The binder covers a largely helical surface of a phage tail protein, where leucines, valines, prolines and a tryptophan lie among charged side chains and exposed backbone groups. It is a 79-residue minibinder, and it meets this surface with its second, fourth and fifth helices and nearby loops.

The target sequence is: MTSYRTIDGDVLDAICKAELGSEAHVPAVLEANPHLADLGPVYPAGILITLPAVTATVATGAIRLWGRT

The starting binder is: SSKLKEEFKKLSKGTFRTYLAQLALKYVSKGKAREHLEAAIEVHPEEAREMAEMLKSYDSPVYKRAAEAIEELIKELFG

Co-folded model of the target and the binder:
């Protein structure tokens, strides 16, 4: 697990892609970080997010949802 | 509101799905954001149906409640 501190204008799916390699990690990150549910779609700077390990299992449905355009 | 729906339409699909999940969690955990969740469902109802199906697949009580809430609101909004 690692910590990520947001910058102004961050969006969580992009954070997951950049930091974990896939947007499909969004549900795991949201579950690990209940405070994110209170935020809008675009995050302010300074939010601390706990990131699960990059080898963490993701649901097949999450791959399908975030993996399409 | 129509202004809120316009904002949802401007989001990329990935960001929309992320925010939809956030709203569903806020709704079931805190009893807030129903108006935002309803607007999101109305803008992209097929995305909402697929989100509920995906959330039900998690072995997580909060995600099962979130999936149920989305399904119930879809039924209320669309019959």
């Amino acid at each position: 697990m690692t910590s990520y501190r947001t910058i102004d204008g961050d969006v969580l799916d992009a954070i997951c892609k950049a930091e974990l390699g896939s947007e499909a990690h969004v549900p795991a990150v949201l579950e690990a970080n209940p405070h994110l549910a209170d935020l809008g779609p675009v995050y302010p700077a300074g939010i601390l997010i706990t990131l699960p390990a990059v080898t963490a299992t993701v649901a097949t449905g999450a791959i399908r949802l975030w993996g399409r355009t | 509101s129509s202004k809120l729906k316009e904002e949802f339409k401007k989001l990329s699909k990935g960001t929309f799905r992320t925010y939809l999940a956030q709203l569903a969690l806020k709704y079931v955990s805190k009893g807030k954001a129903r108006e935002h969740l309803e607007a999101a469902i109305e803008v992209h109802p097929e995305e909402a149906r697929e989100m509920a199906e995906m959330l039900k697949s998690y072995d997580s009580p909060v995600y099962k409640r979130a999936a149920e809430a989305i399904e119930e609101l879809i039924k209320e909004l669309f019959g």

However plausible they seem, the structures and binding effects described here are computed, not measured. Each mutant is made from the parent, the best design so far, and compared with it. Target residues are always identified as such, and all others belong to the binder.

Should A21L/V62R be considered a gain-of-binding mutant? Yes, it is predicted to gain binding. In helix 2, A21 only grazes target L30, whereas the longer leucine rests against target P27 and L30, a good match of nonpolar surfaces. In helix 5, V62 has no lasting contact, but arginine forms a salt bridge with target E31. Either edit could account for the gain, and both pass into the new parent.

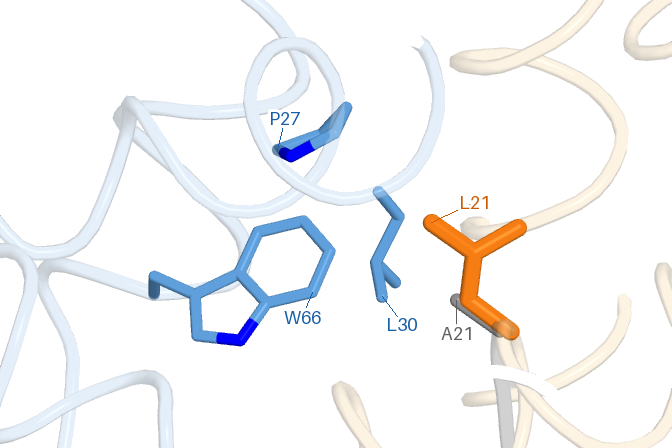
A21L is shown with the old side chain in gray, the new one in orange, and target P27, L30 and W66 in blue. These views use one predicted model apiece and draw its polar contacts as dashes; a bond that most other predictions lack is treated as absent in the text.

If we make R62M, do we lose affinity? No, predicted affinity is kept, and the parent stays. Methionine gives up the salt bridge to target E31 and finds no other steady partner. The bridge therefore seems to be worth little, which points to L21 as the likelier source of the previous gain.

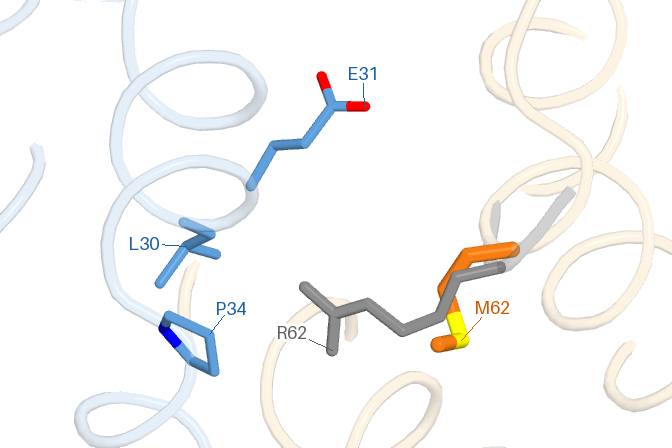
R62M is shown with target L30, E31 and P34.

Is L11Y affinity-enhancing, affinity-reducing or neutral? It is predicted to be neutral and is not kept. Leucine and tyrosine both lean on target P41 from this loop position, so either seems able to cover the proline ring. T15 loses its own contact with that proline, and R17 its hydrogen bond to the backbone of target R68, at no evident net cost.

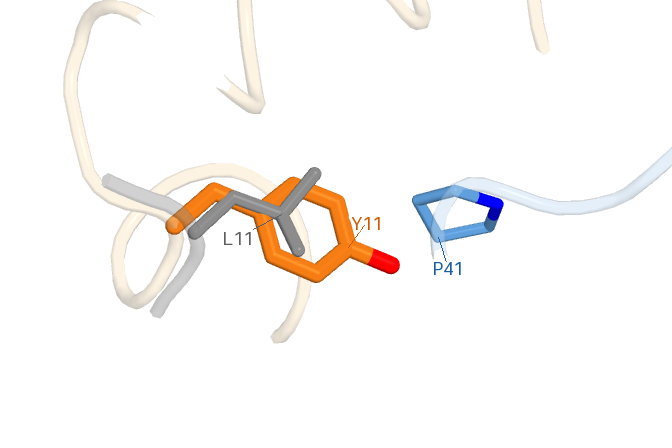
L11Y is shown with target P41.

In which direction, if any, does Q22S/Y63A move binding? Downward: modelled binding deteriorates, and the parent stays. From helix 2, Q22 nestles against target L30, A37 and Y43, hydrogen bonding to that tyrosine and to the backbone of target L36 and L39. The shorter serine keeps only the contact with target L30. In helix 5, alanine removes the packing and hydrogen bonds that Y63 makes at target P27 and E31. Either loss could be responsible.

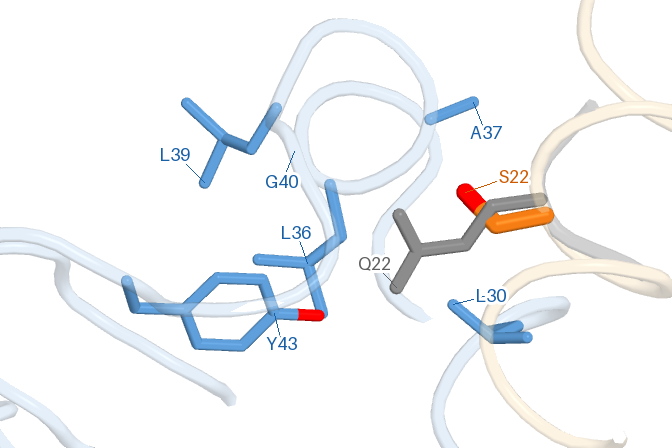
Q22S is shown with target L30, L36, A37, L39, G40 and Y43.

Is the binder worse than the parent after T18W/K26V? Yes, it is predicted to bind far worse, and both helix 2 edits are dropped. T18 fits against target L12 and V26 and hydrogen bonds to target W66. Tryptophan loses that bond and lies against target V26 and L30, while valine gives up the contact of K26 with target D38. The binder also sits differently, perhaps because the bulky ring cannot fit where threonine does, although the edits are not tested apart.

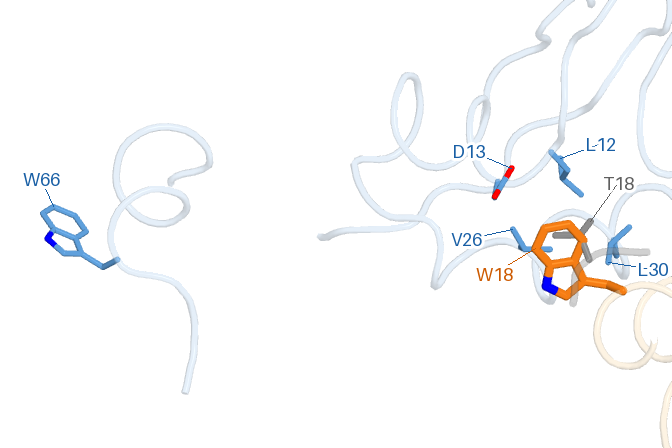
T18W is shown with target L12, D13, V26, L30 and W66.

Does Y19L/S60Y count as a gain-of-binding mutant? No, it suffers a large predicted loss and is set aside. Y19 in helix 2 covers target G40 and P41, but leucine reaches only the proline. The loop residue S60 hydrogen bonds to target E31, whereas tyrosine merely rests against it. L11 and T15 also come away from target P41, so the loss may reflect poorer coverage of that target loop, the missing bond, or both.

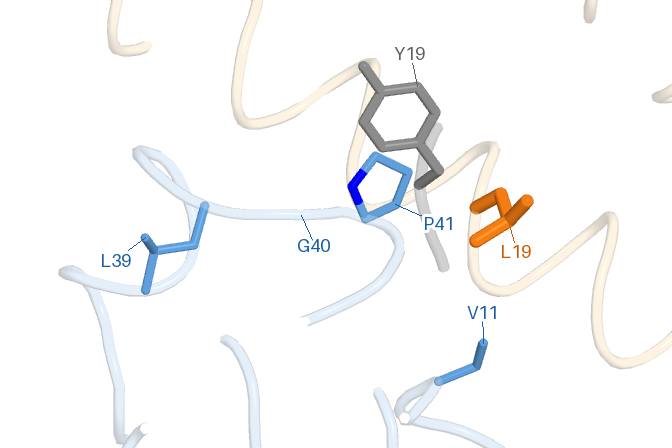
Y19L is shown with target V11, L39, G40 and P41.

Do we lose affinity by making Q22R? Yes, predicted affinity falls sharply, and glutamine stays. The mutant has no reliable placement on the target, so its contacts cannot be read. Glutamine's neutral amide both donates and accepts hydrogen bonds. Arginine is longer, charged and only a donor, which probably suits the niche by target L36, L39 and Y43 poorly.

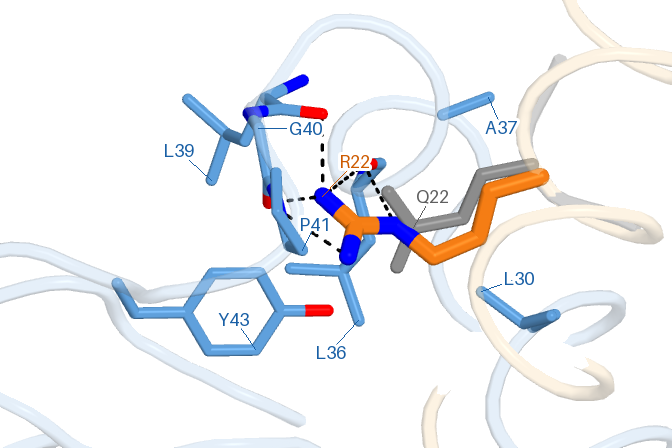
Q22R is shown with target residues including L36, L39 and Y43.

Would you class Q22F as enhancing, reducing or neutral? It is predicted to be strongly affinity-reducing and is discarded. Again, no trustworthy arrangement of the complex emerges. A phenyl ring cannot replace glutamine's hydrogen bonds to the target backbone and target Y43, suggesting that this site needs well-placed polar atoms more than nonpolar bulk.

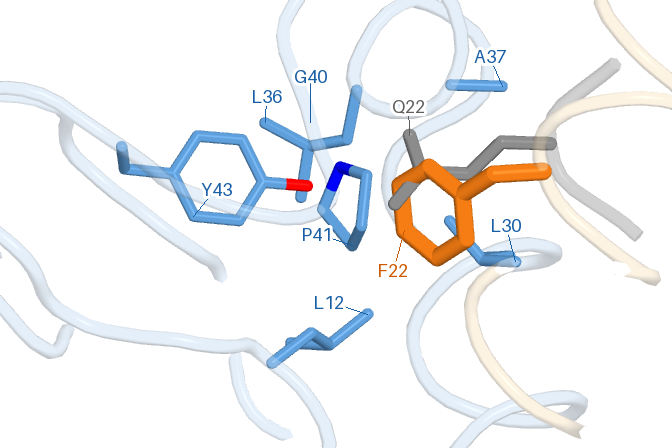
Q22F is shown with target residues including L30, L36, A37 and Y43.

Which way, if any, does binding go with T15Y/S60K? It goes steeply downward in the prediction, so the parent stays. T15 in helix 2 touches target P41, and tyrosine keeps this while adding target V11 and a backbone hydrogen bond to target D13. However, its neighbors L11, T18 and Y19 lose target P41, L12 and G40, respectively. Lysine at 60 touches target E31 without serine's hydrogen bond or a salt bridge. Crowding by the ring and the lost bond are both possible causes.

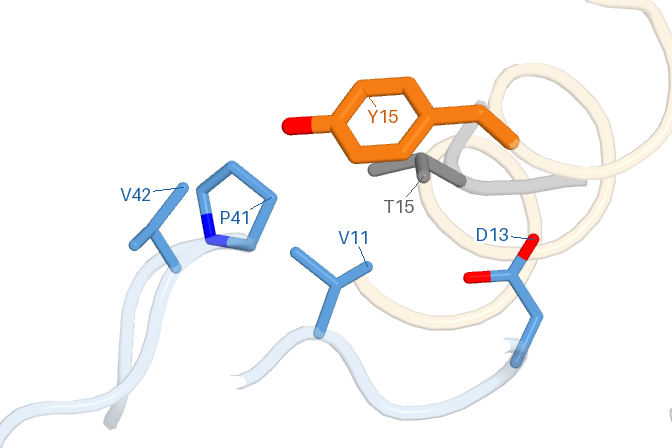
T15Y is shown with target V11, D13, P41 and V42.

Does T15S make a worse binder than the parent? No, it is expected to bind about the same, and it is not carried forward. Without threonine's methyl group, the residue leaves target P41 and only brushes target V11 and D13. That small piece of packing appears dispensable.

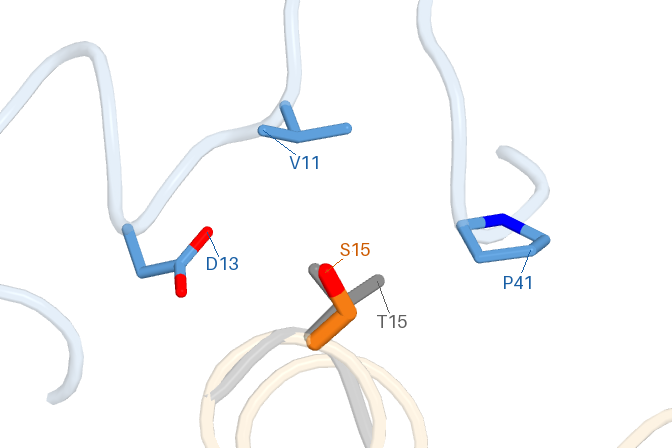
T15S is shown with target V11, D13 and P41.

Should we call R62P a gain-of-binding mutant? No, its computed effect is neutral, and arginine stays. Proline loses the salt bridge to target E31, just as methionine does. Although proline often disrupts helices, this position lies near the start of helix 5, where it is probably easier to accommodate.

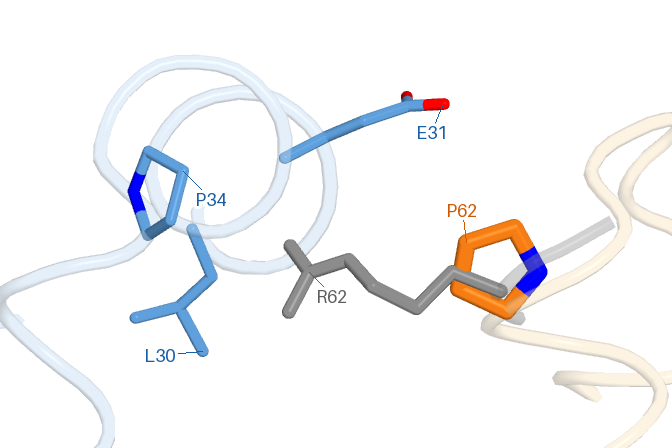
R62P is shown with target L30, E31 and P34.

If we make M51R/Y58E, does affinity suffer? Yes, modelled affinity falls a long way, and neither edit is kept. M51 in helix 4 lies against target L65 and W66, but arginine retains only the tryptophan. In the following loop, glutamate trades the packing of Y58 on target P27 and A59 for contact and a hydrogen bond with target T60. G14 also loses its backbone bond to target W66, and R17 its hold on target L65. Putting charges against these nonpolar patches plausibly unsettles the region, though each edit's share is unknown.

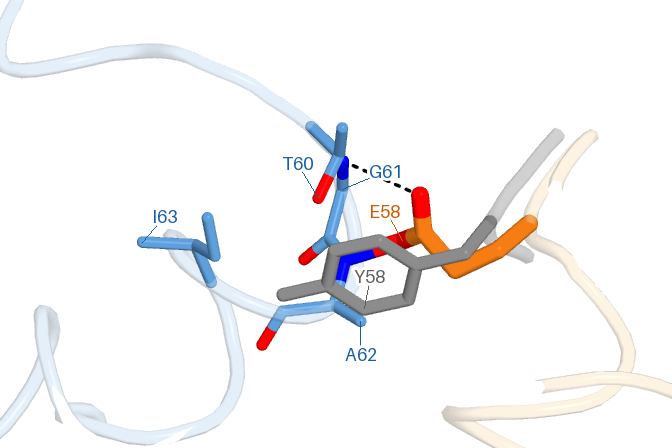
Y58E is shown with target T60, G61, A62 and I63, with the old binder laid onto the new pose.

Does Q22F/S57Y enhance affinity, reduce it or leave it alone? It greatly reduces predicted affinity and is rejected. Phenylalanine here touches target L12, L30, A37, G40 and P41 but makes none of glutamine's hydrogen bonds. In helix 4, tyrosine settles on target A59, which S57 hardly reaches. Since Q22F alone is so damaging, it is the likely cause, and broader packing does not appear to compensate.

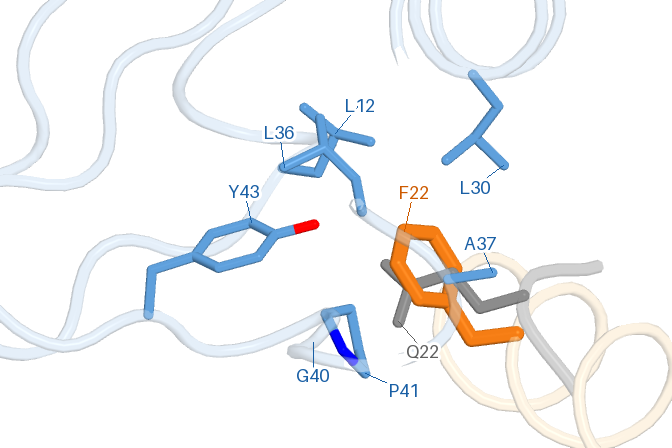
Q22F is shown with target residues including L12, L30, A37, G40 and P41.

For E47D, what is the direction of any change in binding? Upward: predicted binding improves, and this mutant becomes the parent. E47 in helix 4 forms a salt bridge with target R68, while the shorter aspartate only skims target L65. E50 also loses its bridge to target R68 and now rests on target L65, and T15 gains target V11. R17 is no longer close to the like charge of target R68. Less repulsion or better packing may help, but the contacts give no clear explanation.

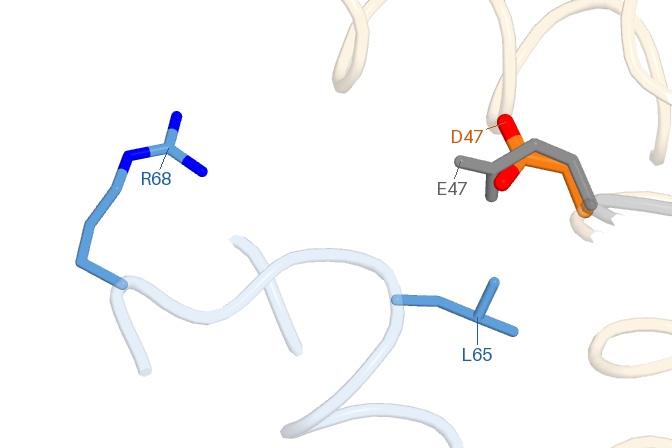
E47D is shown with target L65 and R68.

Is the binder any worse after G79Q? No, it is predicted to bind about as well as the parent, which stays. This is the last residue of the chain, and neither glycine nor glutamine holds a contact with the target.

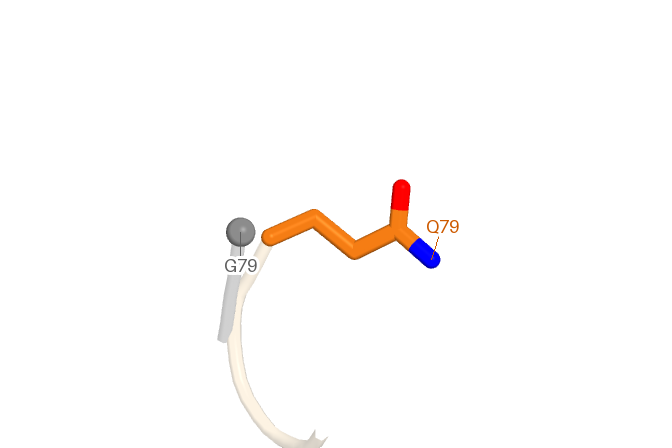
G79Q is shown with no target residue close enough to be drawn.

Is S2P a gain-of-binding mutant? No, the modelled effect is neutral, and the edit is left behind. Position 2 lies at the beginning of helix 1, away from the target, and neither side chain takes part in the interface.

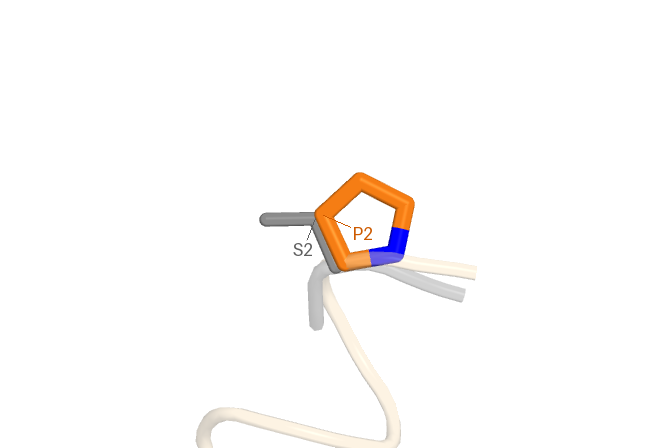
S2P is shown without target residues, as none is near enough.

Does making Y63L cost affinity? No, we gain predicted affinity, and this mutant is the new parent. Y63 lies against target P27 and E31 and hydrogen bonds to their backbone, yet leucine scarcely reaches either. Elsewhere, D47 gains a salt bridge to target R68, and R17 moves against that same arginine despite their like charges. These contacts do not readily explain the gain. The tyrosine is evidently replaceable, which casts suspicion on Q22S in the earlier Q22S/Y63A mutant, although alanine need not behave like leucine.

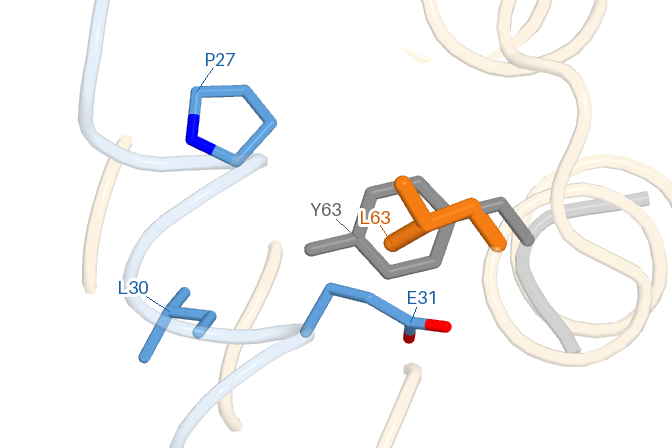
Y63L is shown with target P27, L30 and E31.

Is L25W best classed as enhancing, reducing or neutral? It is computed to be affinity-reducing, so leucine stays. L25 in helix 2 sits against target L30, while tryptophan meets target E31 and A37 instead. Nearby Q22 loses a hydrogen bond that it makes in the parent to the backbone of target G40. The larger ring seems to sacrifice a good leucine pairing and disturb its neighbor.

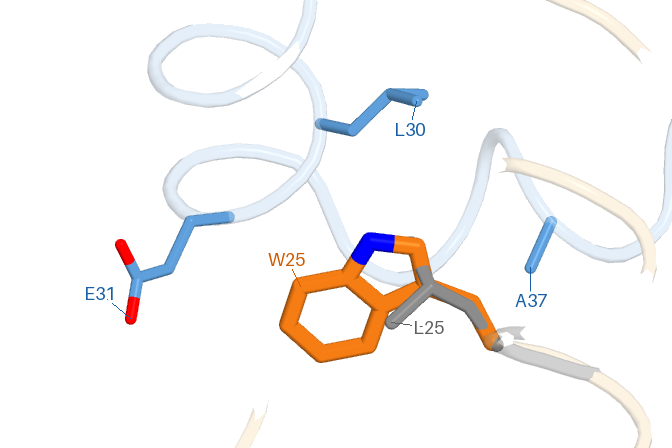
L25W is shown with target L30, E31 and A37.

Does S60N/R62Y shift binding in either direction? No directional change is predicted, and the parent stays. Asparagine preserves the hydrogen bond from position 60 to target E31. In this parent, R62 forms a salt bridge with target E31, bonds to the backbone of target L30 and touches target P34, whereas tyrosine simply lies against the glutamate. Once more, position 62 appears tolerant.

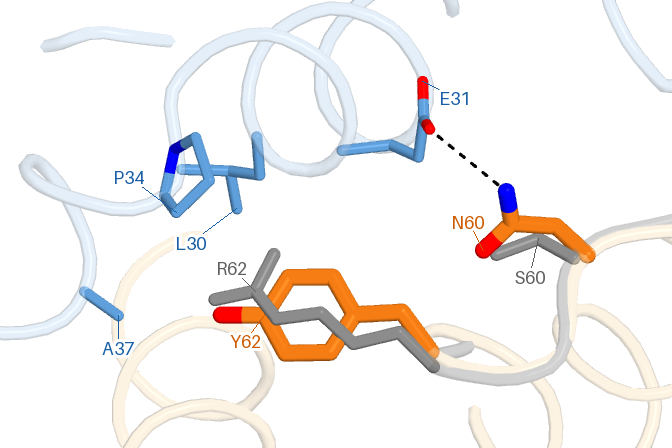
S60N/R62Y is shown with target L30, E31, P34 and A37.

The best design overall carries A21L/E47D/V62R/Y63L and is predicted to bind far better than the starting binder, with a confidently modelled interface.

Its sequence is: SSKLKEEFKKLSKGTFRTYLLQLALKYVSKGKAREHLEAAIEVHPEDAREMAEMLKSYDSPRLKRAAEAIEELIKELFG

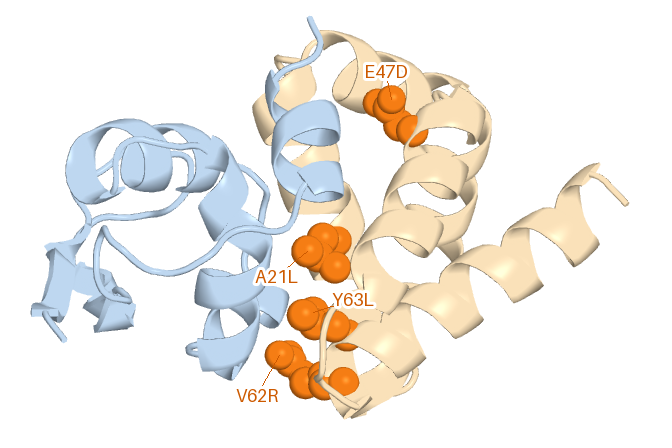
The whole final complex is shown with the target in pale blue, the binder in pale orange and the side chains that differ from the start as orange spheres.

For this target, the predictions favor an interface built around helix 2, with glutamine at 22 bonding to target Y43 and the backbone of target L36, L39 and G40. Arginine or phenylalanine there is enough to cause a large predicted loss. Around it, they favor leucines at 21 and 25 against target L30, and a small hydroxyl-bearing residue at 15. Mutants with paired edits suggest, less firmly, keeping threonine at 18 by target W66, tyrosine at 19 over target G40 and P41, methionine at 51 on target L65 and W66, tyrosine at 58 on target P27, and a compact hydrogen bonding partner for target E31 at 60.

The predictions also prefer aspartate to glutamate at 47 and leucine to tyrosine at 63, for reasons the contacts leave open. Position 62 accepts varied side chains, and the edits at 2, 11 and 79 change little. What they appear to disfavor is new aromatic bulk at 15, 18 or 25, charge in place of the nonpolar packing at 51 and 58, and, most clearly, giving up the hydrogen bonds of Q22.